# Antibody Fv variants against a Cro/CI family regulator

The target is a bacterial Cro/CI family transcriptional regulator.

Target sequence: MQIIVRLDVMLAKRKMKSKDLAEHIGISTQNLSLLKTGQVRGIRFETLAKICAALECQPGDLLEAVPEE

Starting Fv, numbered sequentially along each chain (VH and VL): VH: QITLKESGPTLVKPTQTLTLTCTFSGFSLDTVGGSISWIRQPPGKALEWLALILANGRKRNNPSLKSRLTVTKDTSKNQVVLTMTNMDPVDTATYYCARSYGRYYFEYWGQGTLVTVSS VL: DIQMTQSPSSLSTSVGDRVTITCRASQGIDDDLAWYQQKPGKAPKLLIYYADSLYSGVASRFSGSGSGTDFTFTISSLQPEDVATYFCQQSDGDVFTFGQGTKLEIK

Folding the sequences together gives this model.
Amino acid sequence: MQIIVRLDVMLAKRKMKSKDLAEHIGISTQNLSLLKTGQVRGIRFETLAKICAALECQPGDLLEAVPEE
Amino acid sequence: QITLKESGPTLVKPTQTLTLTCTFSGFSLDTVGGSISWIRQPPGKALEWLALILANGRKRNNPSLKSRLTVTKDTSKNQVVLTMTNMDPVDTATYYCARSYGRYYFEYWGQGTLVTVSS
Amino acid sequence: DIQMTQSPSSLSTSVGDRVTITCRASQGIDDDLAWYQQKPGKAPKLLIYYADSLYSGVASRFSGSGSGTDFTFTISSLQPEDVATYFCQQSDGDVFTFGQGTKLEIK
Repeated sequence: MQIIVRLDVMLAKRKMKSKDLAEHIGISTQNLSLLKTGQVRGIRFETLAKICAALECQPGDLLEAVPEE
Repeated sequence: QITLKESGPTLVKPTQTLTLTCTFSGFSLDTVGGSISWIRQPPGKALEWLALILANGRKRNNPSLKSRLTVTKDTSKNQVVLTMTNMDPVDTATYYCARSYGRYYFEYWGQGTLVTVSS
Repeated sequence: DIQMTQSPSSLSTSVGDRVTITCRASQGIDDDLAWYQQKPGKAPKLLIYYADSLYSGVASRFSGSGSGTDFTFTISSLQPEDVATYFCQQSDGDVFTFGQGTKLEIK
């Protein structure tokens, strides 16, 4: 199983700019970009909660477990 | 419940410095995030956005005010402070603080405080 | 700065009428536009965000449309409590700007 990040999908659904989200949750635009592209080893629960609150979504909307190929 | 309230002097003489405090409740800026903006409205005129401060302390000022503005926060007191130097009668307005989160539109406003600048 | 121009500046109409207010941006702002209602002596109240999305708890007779530079706000059937000034706000630029407002009255 691998985890894919669906942050770009939620940003599009909520019509939210990546830059504005990063500013409001207090992380750099570079760190948010790494999260969007899946180039992270993890996400703090505190950060995940802030993203979910801003996007009005659940963690499962941002993270999907899929079979490896 | 999120609330915001502006406090400070209601009468200021020309050239003096205005200091306004926004006291908020129902959230912690440091732990939840978001921004607090200052917005003013001269009597009978359009709203003018002045400045904002983010949870991480980063700021954005309206450049039309030529660095007359300073915004600071004290998150232990749930307060954001606006300082505006060299007040002039044209600065007479109702001053609001407002909260944004995730997007830059203003969901929560204080009641506003009228500041009159006159001799 | 992005200038927001509203039309008309004032409007007088009857209860039950459809009300239409327009807002034009001096440059493209995608859908980064909100509409507010403000009654005398009160803070503004957010009605519509992202051009066409109704804010929570706002009556369904209010709606918005448009993208780019031309935006429309509509009250489908005017009620007595809708007497207020309405204005738009853009959030695409680094400096947020507001329309001058449209004063809505009942005949």

Every structure and every effect on binding described here is computed, not measured.

## 1. VH R58M

Q: What happens when methionine replaces VH Arg58 in CDR-H2?

A: The mutant ranks about the same, so the starting design remains the current lead. Arg58 only grazes target Glu23, and methionine makes no lasting contact. The positive charge seems to contribute little here.

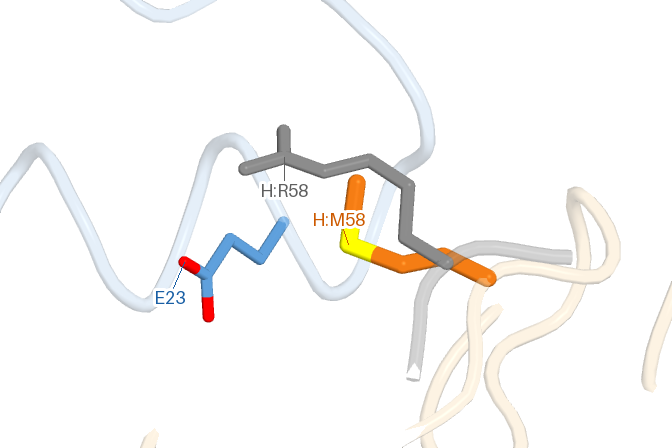
VH R58M near target Glu23, with the old side chain gray, the new one orange and target residues blue. In every panel, a dashed line is a polar contact in that particular model; a bond that most other predictions lack is treated as absent in the text.

## 2. VH S35R

Q: How does arginine fare in place of VH Ser35 in CDR-H1?

A: It gives a poorer predicted binder and is dropped. Ser35 hydrogen-bonds to target His24, whereas the mutant cannot be placed reliably on the target. A long, charged side chain may not fit where the small hydroxyl sits.

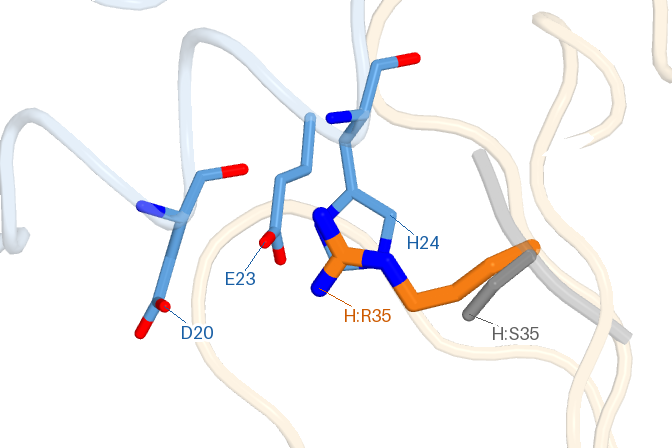
VH S35R laid onto the earlier pose, with target Asp20, Glu23 and His24.

## 3. VH G102F

Q: What does phenylalanine do in place of VH Gly102 in CDR-H3?

A: The prediction hardly moves, and glycine stays. Its backbone hydrogen bond to target His24 gives way to ring packing against target Met16, His24 and Ala54. VH Asn56 and Tyr104 gain hydrogen bonds to that histidine while VH Gly34 and Ser35 lose theirs, so gains and losses may cancel.

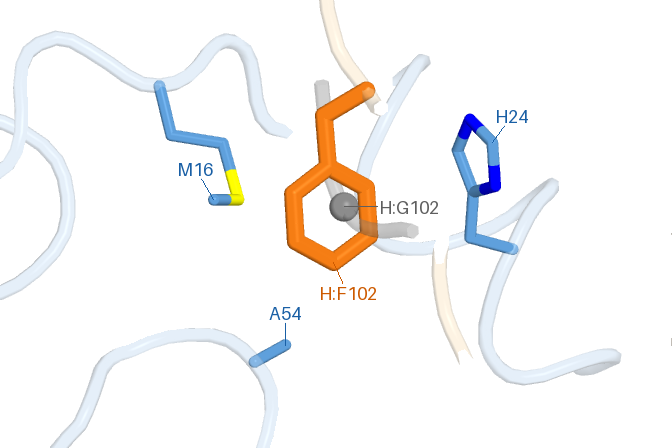
VH G102F with target Met16, His24 and Ala54.

## 4. VH G34V

Q: What follows when VH Gly34 in CDR-H1 becomes valine?

A: The mutant ranks better and becomes the current lead. The glycine's backbone hydrogen bond to target His24 disappears, and valine has no steady contact of its own. However, the pose shifts, bringing VH Val32 against target His24, Ala53 and Ala54. This nonpolar packing may outweigh the losses, which include hydrogen bonds from VH Ser35 and Tyr101.

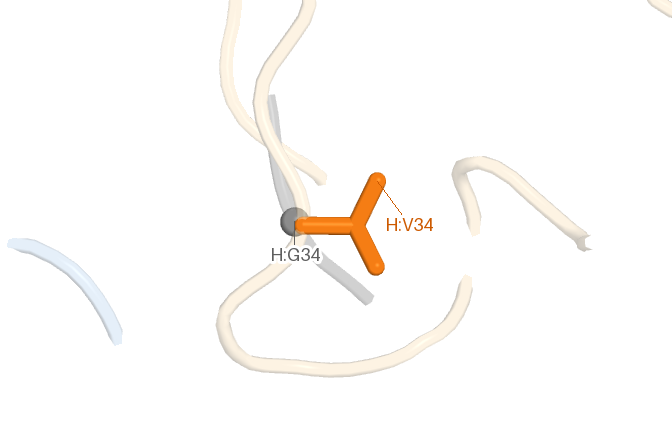
VH G34V with the old binder laid onto the new pose and no target residue close enough to draw.

## 5. VH G102Y

Q: How does tyrosine compare with glycine at VH position 102?

A: The two rank about level, and the current lead is unchanged. Tyrosine keeps the backbone hydrogen bond to target His24 and adds packing against target Met16, His24 and Ala54. Meanwhile VH Val32 loses target Ala53 and Ala54. Like phenylalanine, this ring appears to trade some contacts for others.

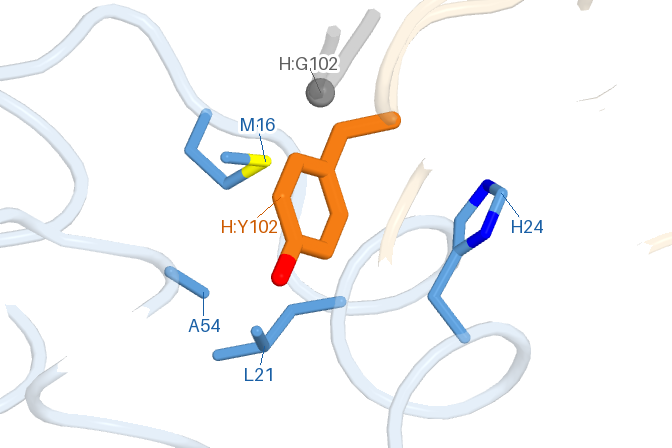
VH G102Y with target Met16, Leu21, His24 and Ala54.

## 6. VH L54S

Q: What is the effect of serine in place of VH Leu54 in CDR-H2?

A: The mutant underperforms badly in silico, so leucine is retained. Leu54 lies against target Glu23 and His24; with serine, the pose becomes uncertain. A small polar group probably cannot supply the nonpolar surface that supports this part of the interface.

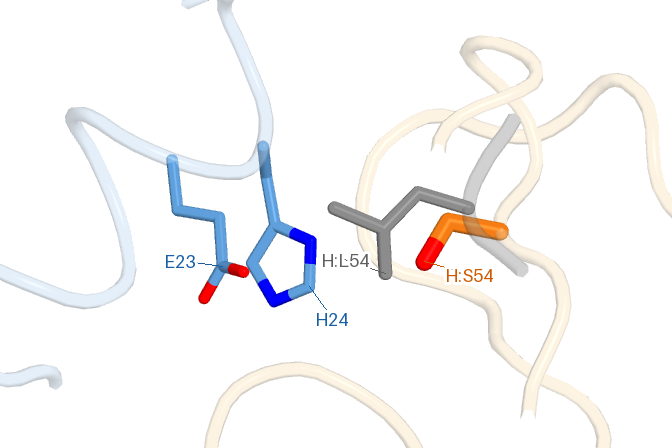
VH L54S with target Glu23 and His24.

## 7. VH V32I

Q: Does enlarging VH Val32 in CDR-H1 to isoleucine matter?

A: Yes, the mutant is a better predicted binder and takes over as the current lead. Both side chains touch target His24, Lys50, Ala53 and Ala54, so the extra carbon may simply fill that patch more snugly. VH Tyr101 also moves its hydrogen bond from the backbone of target Ala53 to that of Ala54.

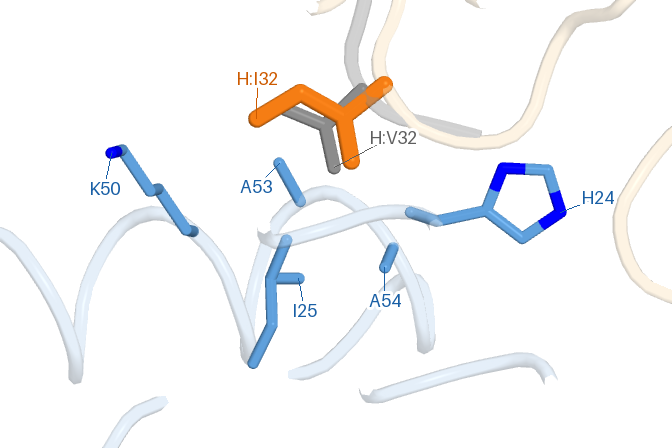
VH V32I with target His24, Ile25, Lys50, Ala53 and Ala54.

## 8. VH L54V

Q: What happens when VH Leu54 is shortened to valine?

A: The substitution is computed to be roughly neutral and is not carried forward. Valine only brushes target Glu23 and His24, where leucine packs against them. Taken with the serine mutant, this suggests that nonpolar character matters more here than full reach.

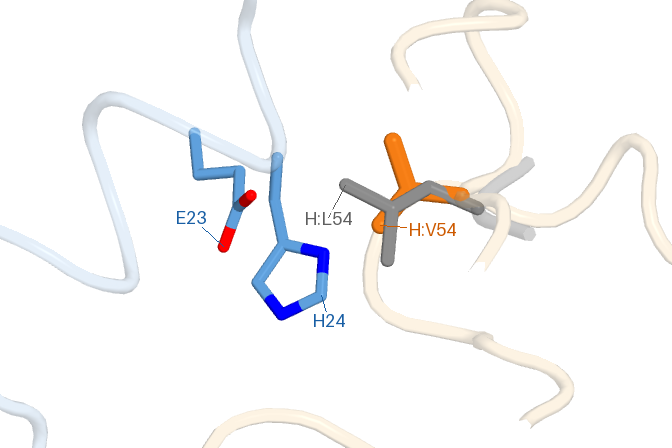
VH L54V with target Glu23 and His24.

## 9. VL D94N

Q: What does replacing VL Asp94 in CDR-L3 with asparagine do?

A: It leaves the ranking about where it was, and the current lead stands. Neither residue is in steady contact with the target, which probably explains why removing the charge matters so little.

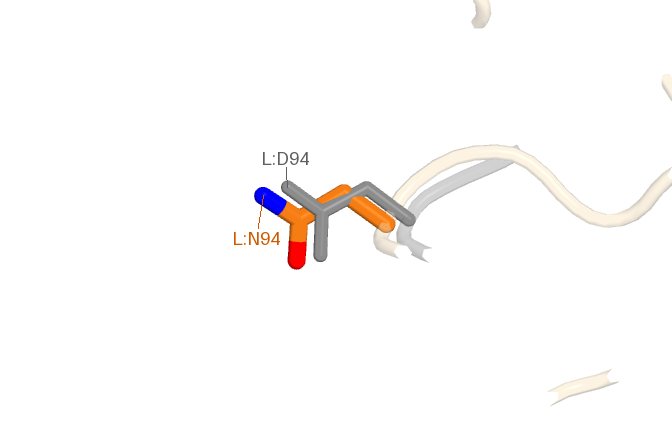
VL D94N, with no target residue near enough to draw.

## 10. VH R103Q

Q: How does glutamine fare in place of VH Arg103 in CDR-H3?

A: It comes out far behind in the prediction and is discarded. Arginine hydrogen-bonds to the backbone of target Lys15 and lies along target Met16, Lys17 and Asp20. Glutamine bonds to the backbone of target Arg14 and Lys15 but loses the packing, and new contacts elsewhere do not compensate. Arginine's reach, and perhaps its charge near Asp20, seem to outweigh any repulsion from Lys17.

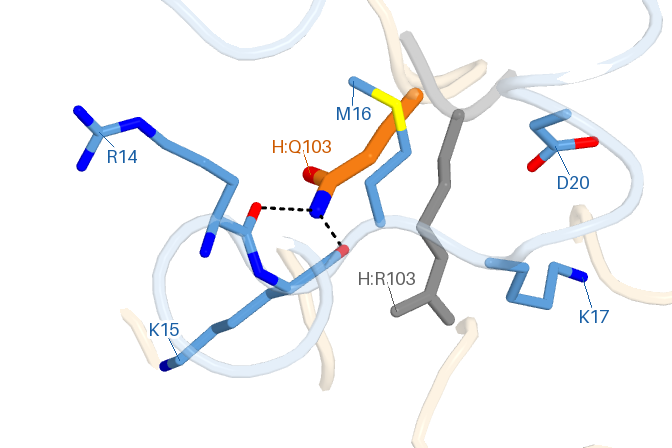
VH R103Q with target Arg14, Lys15, Met16, Lys17 and Asp20.

## 11. VL D31W

Q: What follows when VL Asp31 in CDR-L1 becomes tryptophan?

A: The mutant ranks worse, so aspartate stays. Its salt bridge to target Lys17 is lost, and tryptophan finds no stable partner. VH Ile32 also slips off target Ala53 and Ala54. Either loss could contribute to the decline.

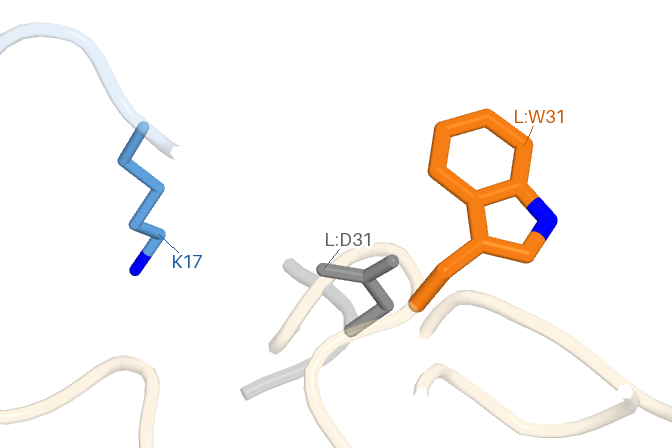
VL D31W with target Lys17.

## 12. VH R103E

Q: What does reversing the charge of VH Arg103 with glutamate do?

A: The substitution is computed to be strongly unfavorable, and arginine is kept. Arginine rests along target Lys15, Met16, Lys17 and Asp20, but the mutant has no dependable pose to compare. Glutamate is shorter, as glutamine is, and may also be repelled by target Asp20.

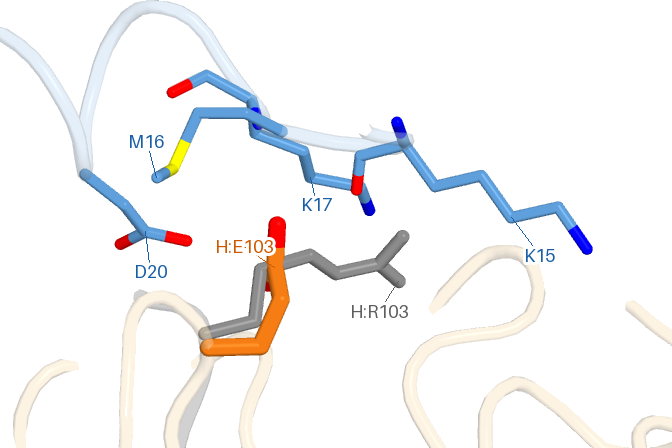
VH R103E laid onto the earlier pose, with target Lys15, Met16, Lys17 and Asp20.

## 13. VH G33L

Q: What is the effect of leucine in place of VH Gly33 in CDR-H1?

A: The mutant comes out far ahead in the prediction and becomes the current lead. Glycine scarcely reaches target His24, whereas leucine nestles against target Met16, His24 and Ala54. VH Ile32 gives up its contact with that histidine and VH Tyr101 loses a hydrogen bond, but covering this largely nonpolar patch apparently more than repays them.

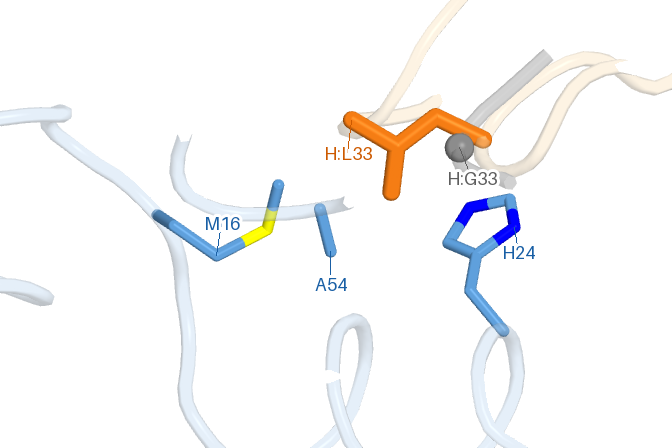
VH G33L with target Met16, His24 and Ala54.

## 14. VH L33T

Q: How does threonine compare with leucine at VH position 33?

A: It makes a far poorer predicted binder, and leucine remains. Threonine still touches target His24 and Ala54 but misses Met16, and added contacts from VH Ile32 and Tyr101 do not make up the difference. The position seems to need a nonpolar side chain long enough to reach the methionine.

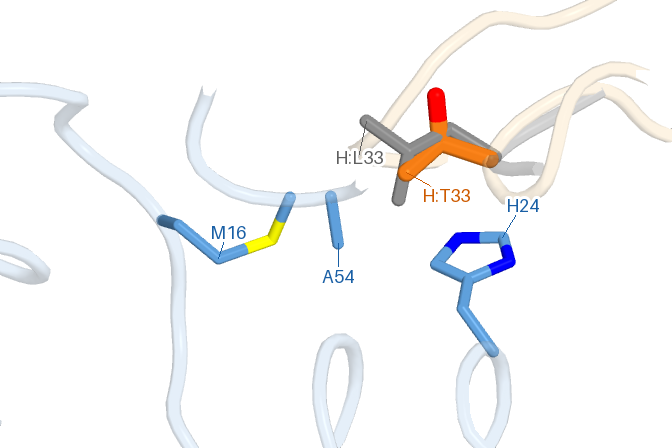
VH L33T with target Met16, His24 and Ala54.

## 15. VH R58H

Q: What happens when histidine replaces VH Arg58?

A: The prediction is essentially a tie, so the current lead holds. In this design arginine rests on target Gly26, while histidine packs against and hydrogen-bonds to target Glu23. With methionine also neutral earlier, the position looks tolerant.

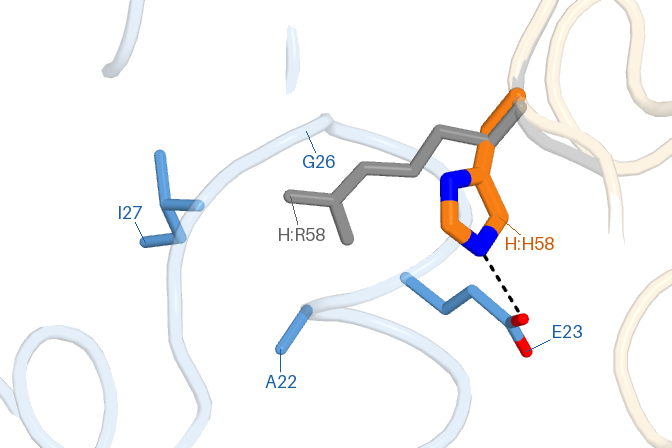
VH R58H with target Ala22, Glu23, Gly26 and Ile27.

## 16. VH I32D

Q: What does aspartate do in place of VH Ile32?

A: The mutant ranks far worse and is set aside. Isoleucine sits against target Lys50, Ala53 and Ala54, but aspartate holds no contact, even with the lysine. A carboxylate is costly to take out of water and is probably ill suited to a surface of alanine methyl groups.

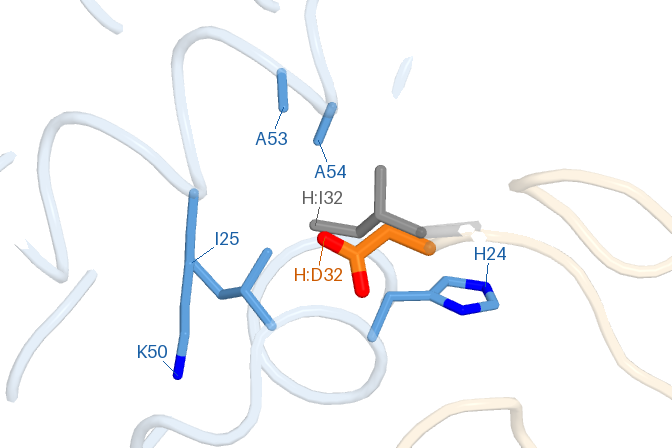
VH I32D with target His24, Ile25, Lys50, Ala53 and Ala54.

## 17. VH I32F

Q: How does phenylalanine fare in place of VH Ile32?

A: It underperforms by a wide margin in silico, and isoleucine stays. The ring keeps the contacts with target Lys50, Ala53 and Ala54 and adds His24 and Ile25, so local contacts do not explain the result. Elsewhere, target Lys17 loses its salt bridge with VL Asp30 and its packing with VH Arg103. The bulky ring may disturb how the whole Fv sits.

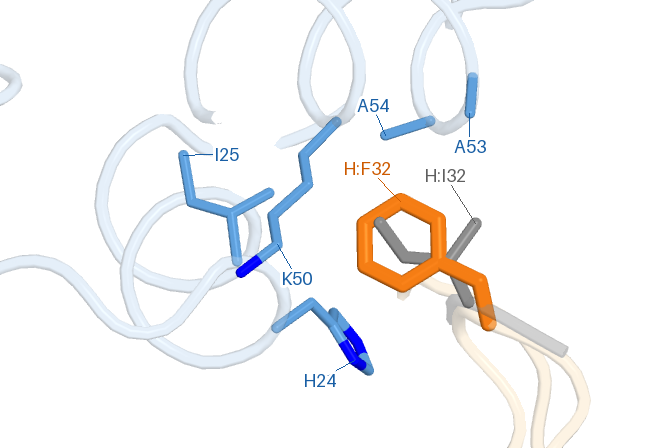
VH I32F with target His24, Ile25, Lys50, Ala53 and Ala54.

## 18. VL D92E

Q: Does lengthening VL Asp92 in CDR-L3 to glutamate matter?

A: Predicted binding is about the same, and the substitution is not adopted. Both residues hydrogen-bond through their backbone to target Lys19, but only aspartate forms a salt bridge with it. That bridge appears to contribute little.

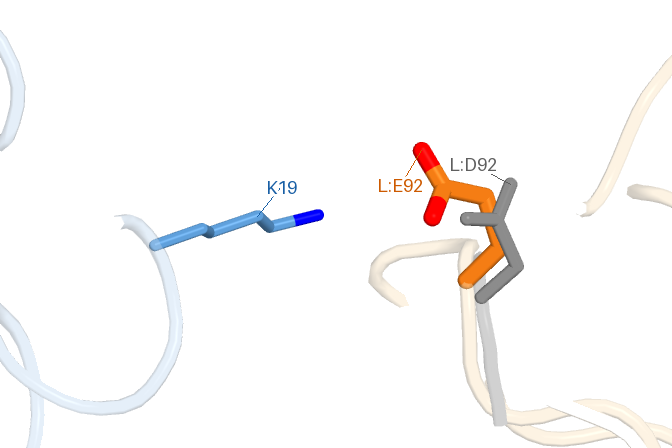
VL D92E with target Lys19.

## The final design

The best design carries VH V32I, G33L and G34V, all in CDR-H1. It is a far better predicted binder than the starting Fv, and its interface is modelled with confidence.

Final sequence: VH: QITLKESGPTLVKPTQTLTLTCTFSGFSLDTILVSISWIRQPPGKALEWLALILANGRKRNNPSLKSRLTVTKDTSKNQVVLTMTNMDPVDTATYYCARSYGRYYFEYWGQGTLVTVSS VL: DIQMTQSPSSLSTSVGDRVTITCRASQGIDDDLAWYQQKPGKAPKLLIYYADSLYSGVASRFSGSGSGTDFTFTISSLQPEDVATYFCQQSDGDVFTFGQGTKLEIK

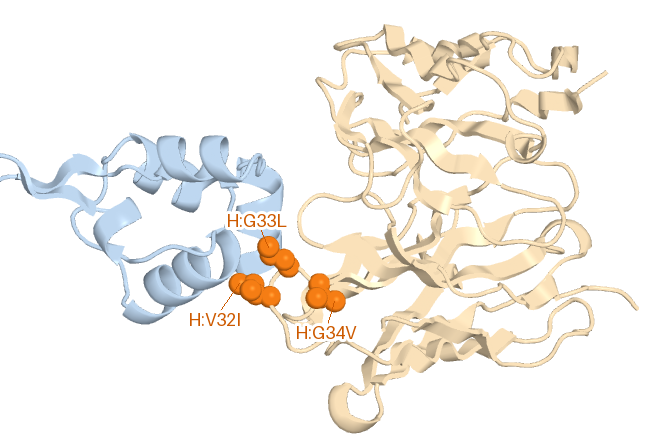
The final complex, with the target pale blue, the binder pale orange and the side chains from VH V32I, G33L and G34V as orange spheres.

## What this target wants from a binder

The predictions favor aliphatic side chains of the right size in CDR-H1. Leucine at VH 33 covers target Met16, His24 and Ala54, and isoleucine at VH 32 covers target Lys50, Ala53 and Ala54. Valine at VH 34 seems to help indirectly, through the pose.

Around this core, they favor arginine at VH 103, lying along target Lys15 to Lys17, and leucine or valine at VH 54, near target Glu23 and His24. VL supplies complementary charge, with Asp30, Asp31 and Asp32 meeting target Lys17, though only Asp31 is probed by substitution.

The predictions argue against aspartate or phenylalanine at VH 32, small polar residues at VH 33 or 54, arginine at VH 35, glutamine or glutamate at VH 103, and tryptophan at VL 31. The substitutions tried at VH 58, VH 102, VL 92 and VL 94 make little difference. As the aromatic mutants at VH 32 and 102 suggest, a side chain that touches more of the target need not improve predicted binding when other contacts give way.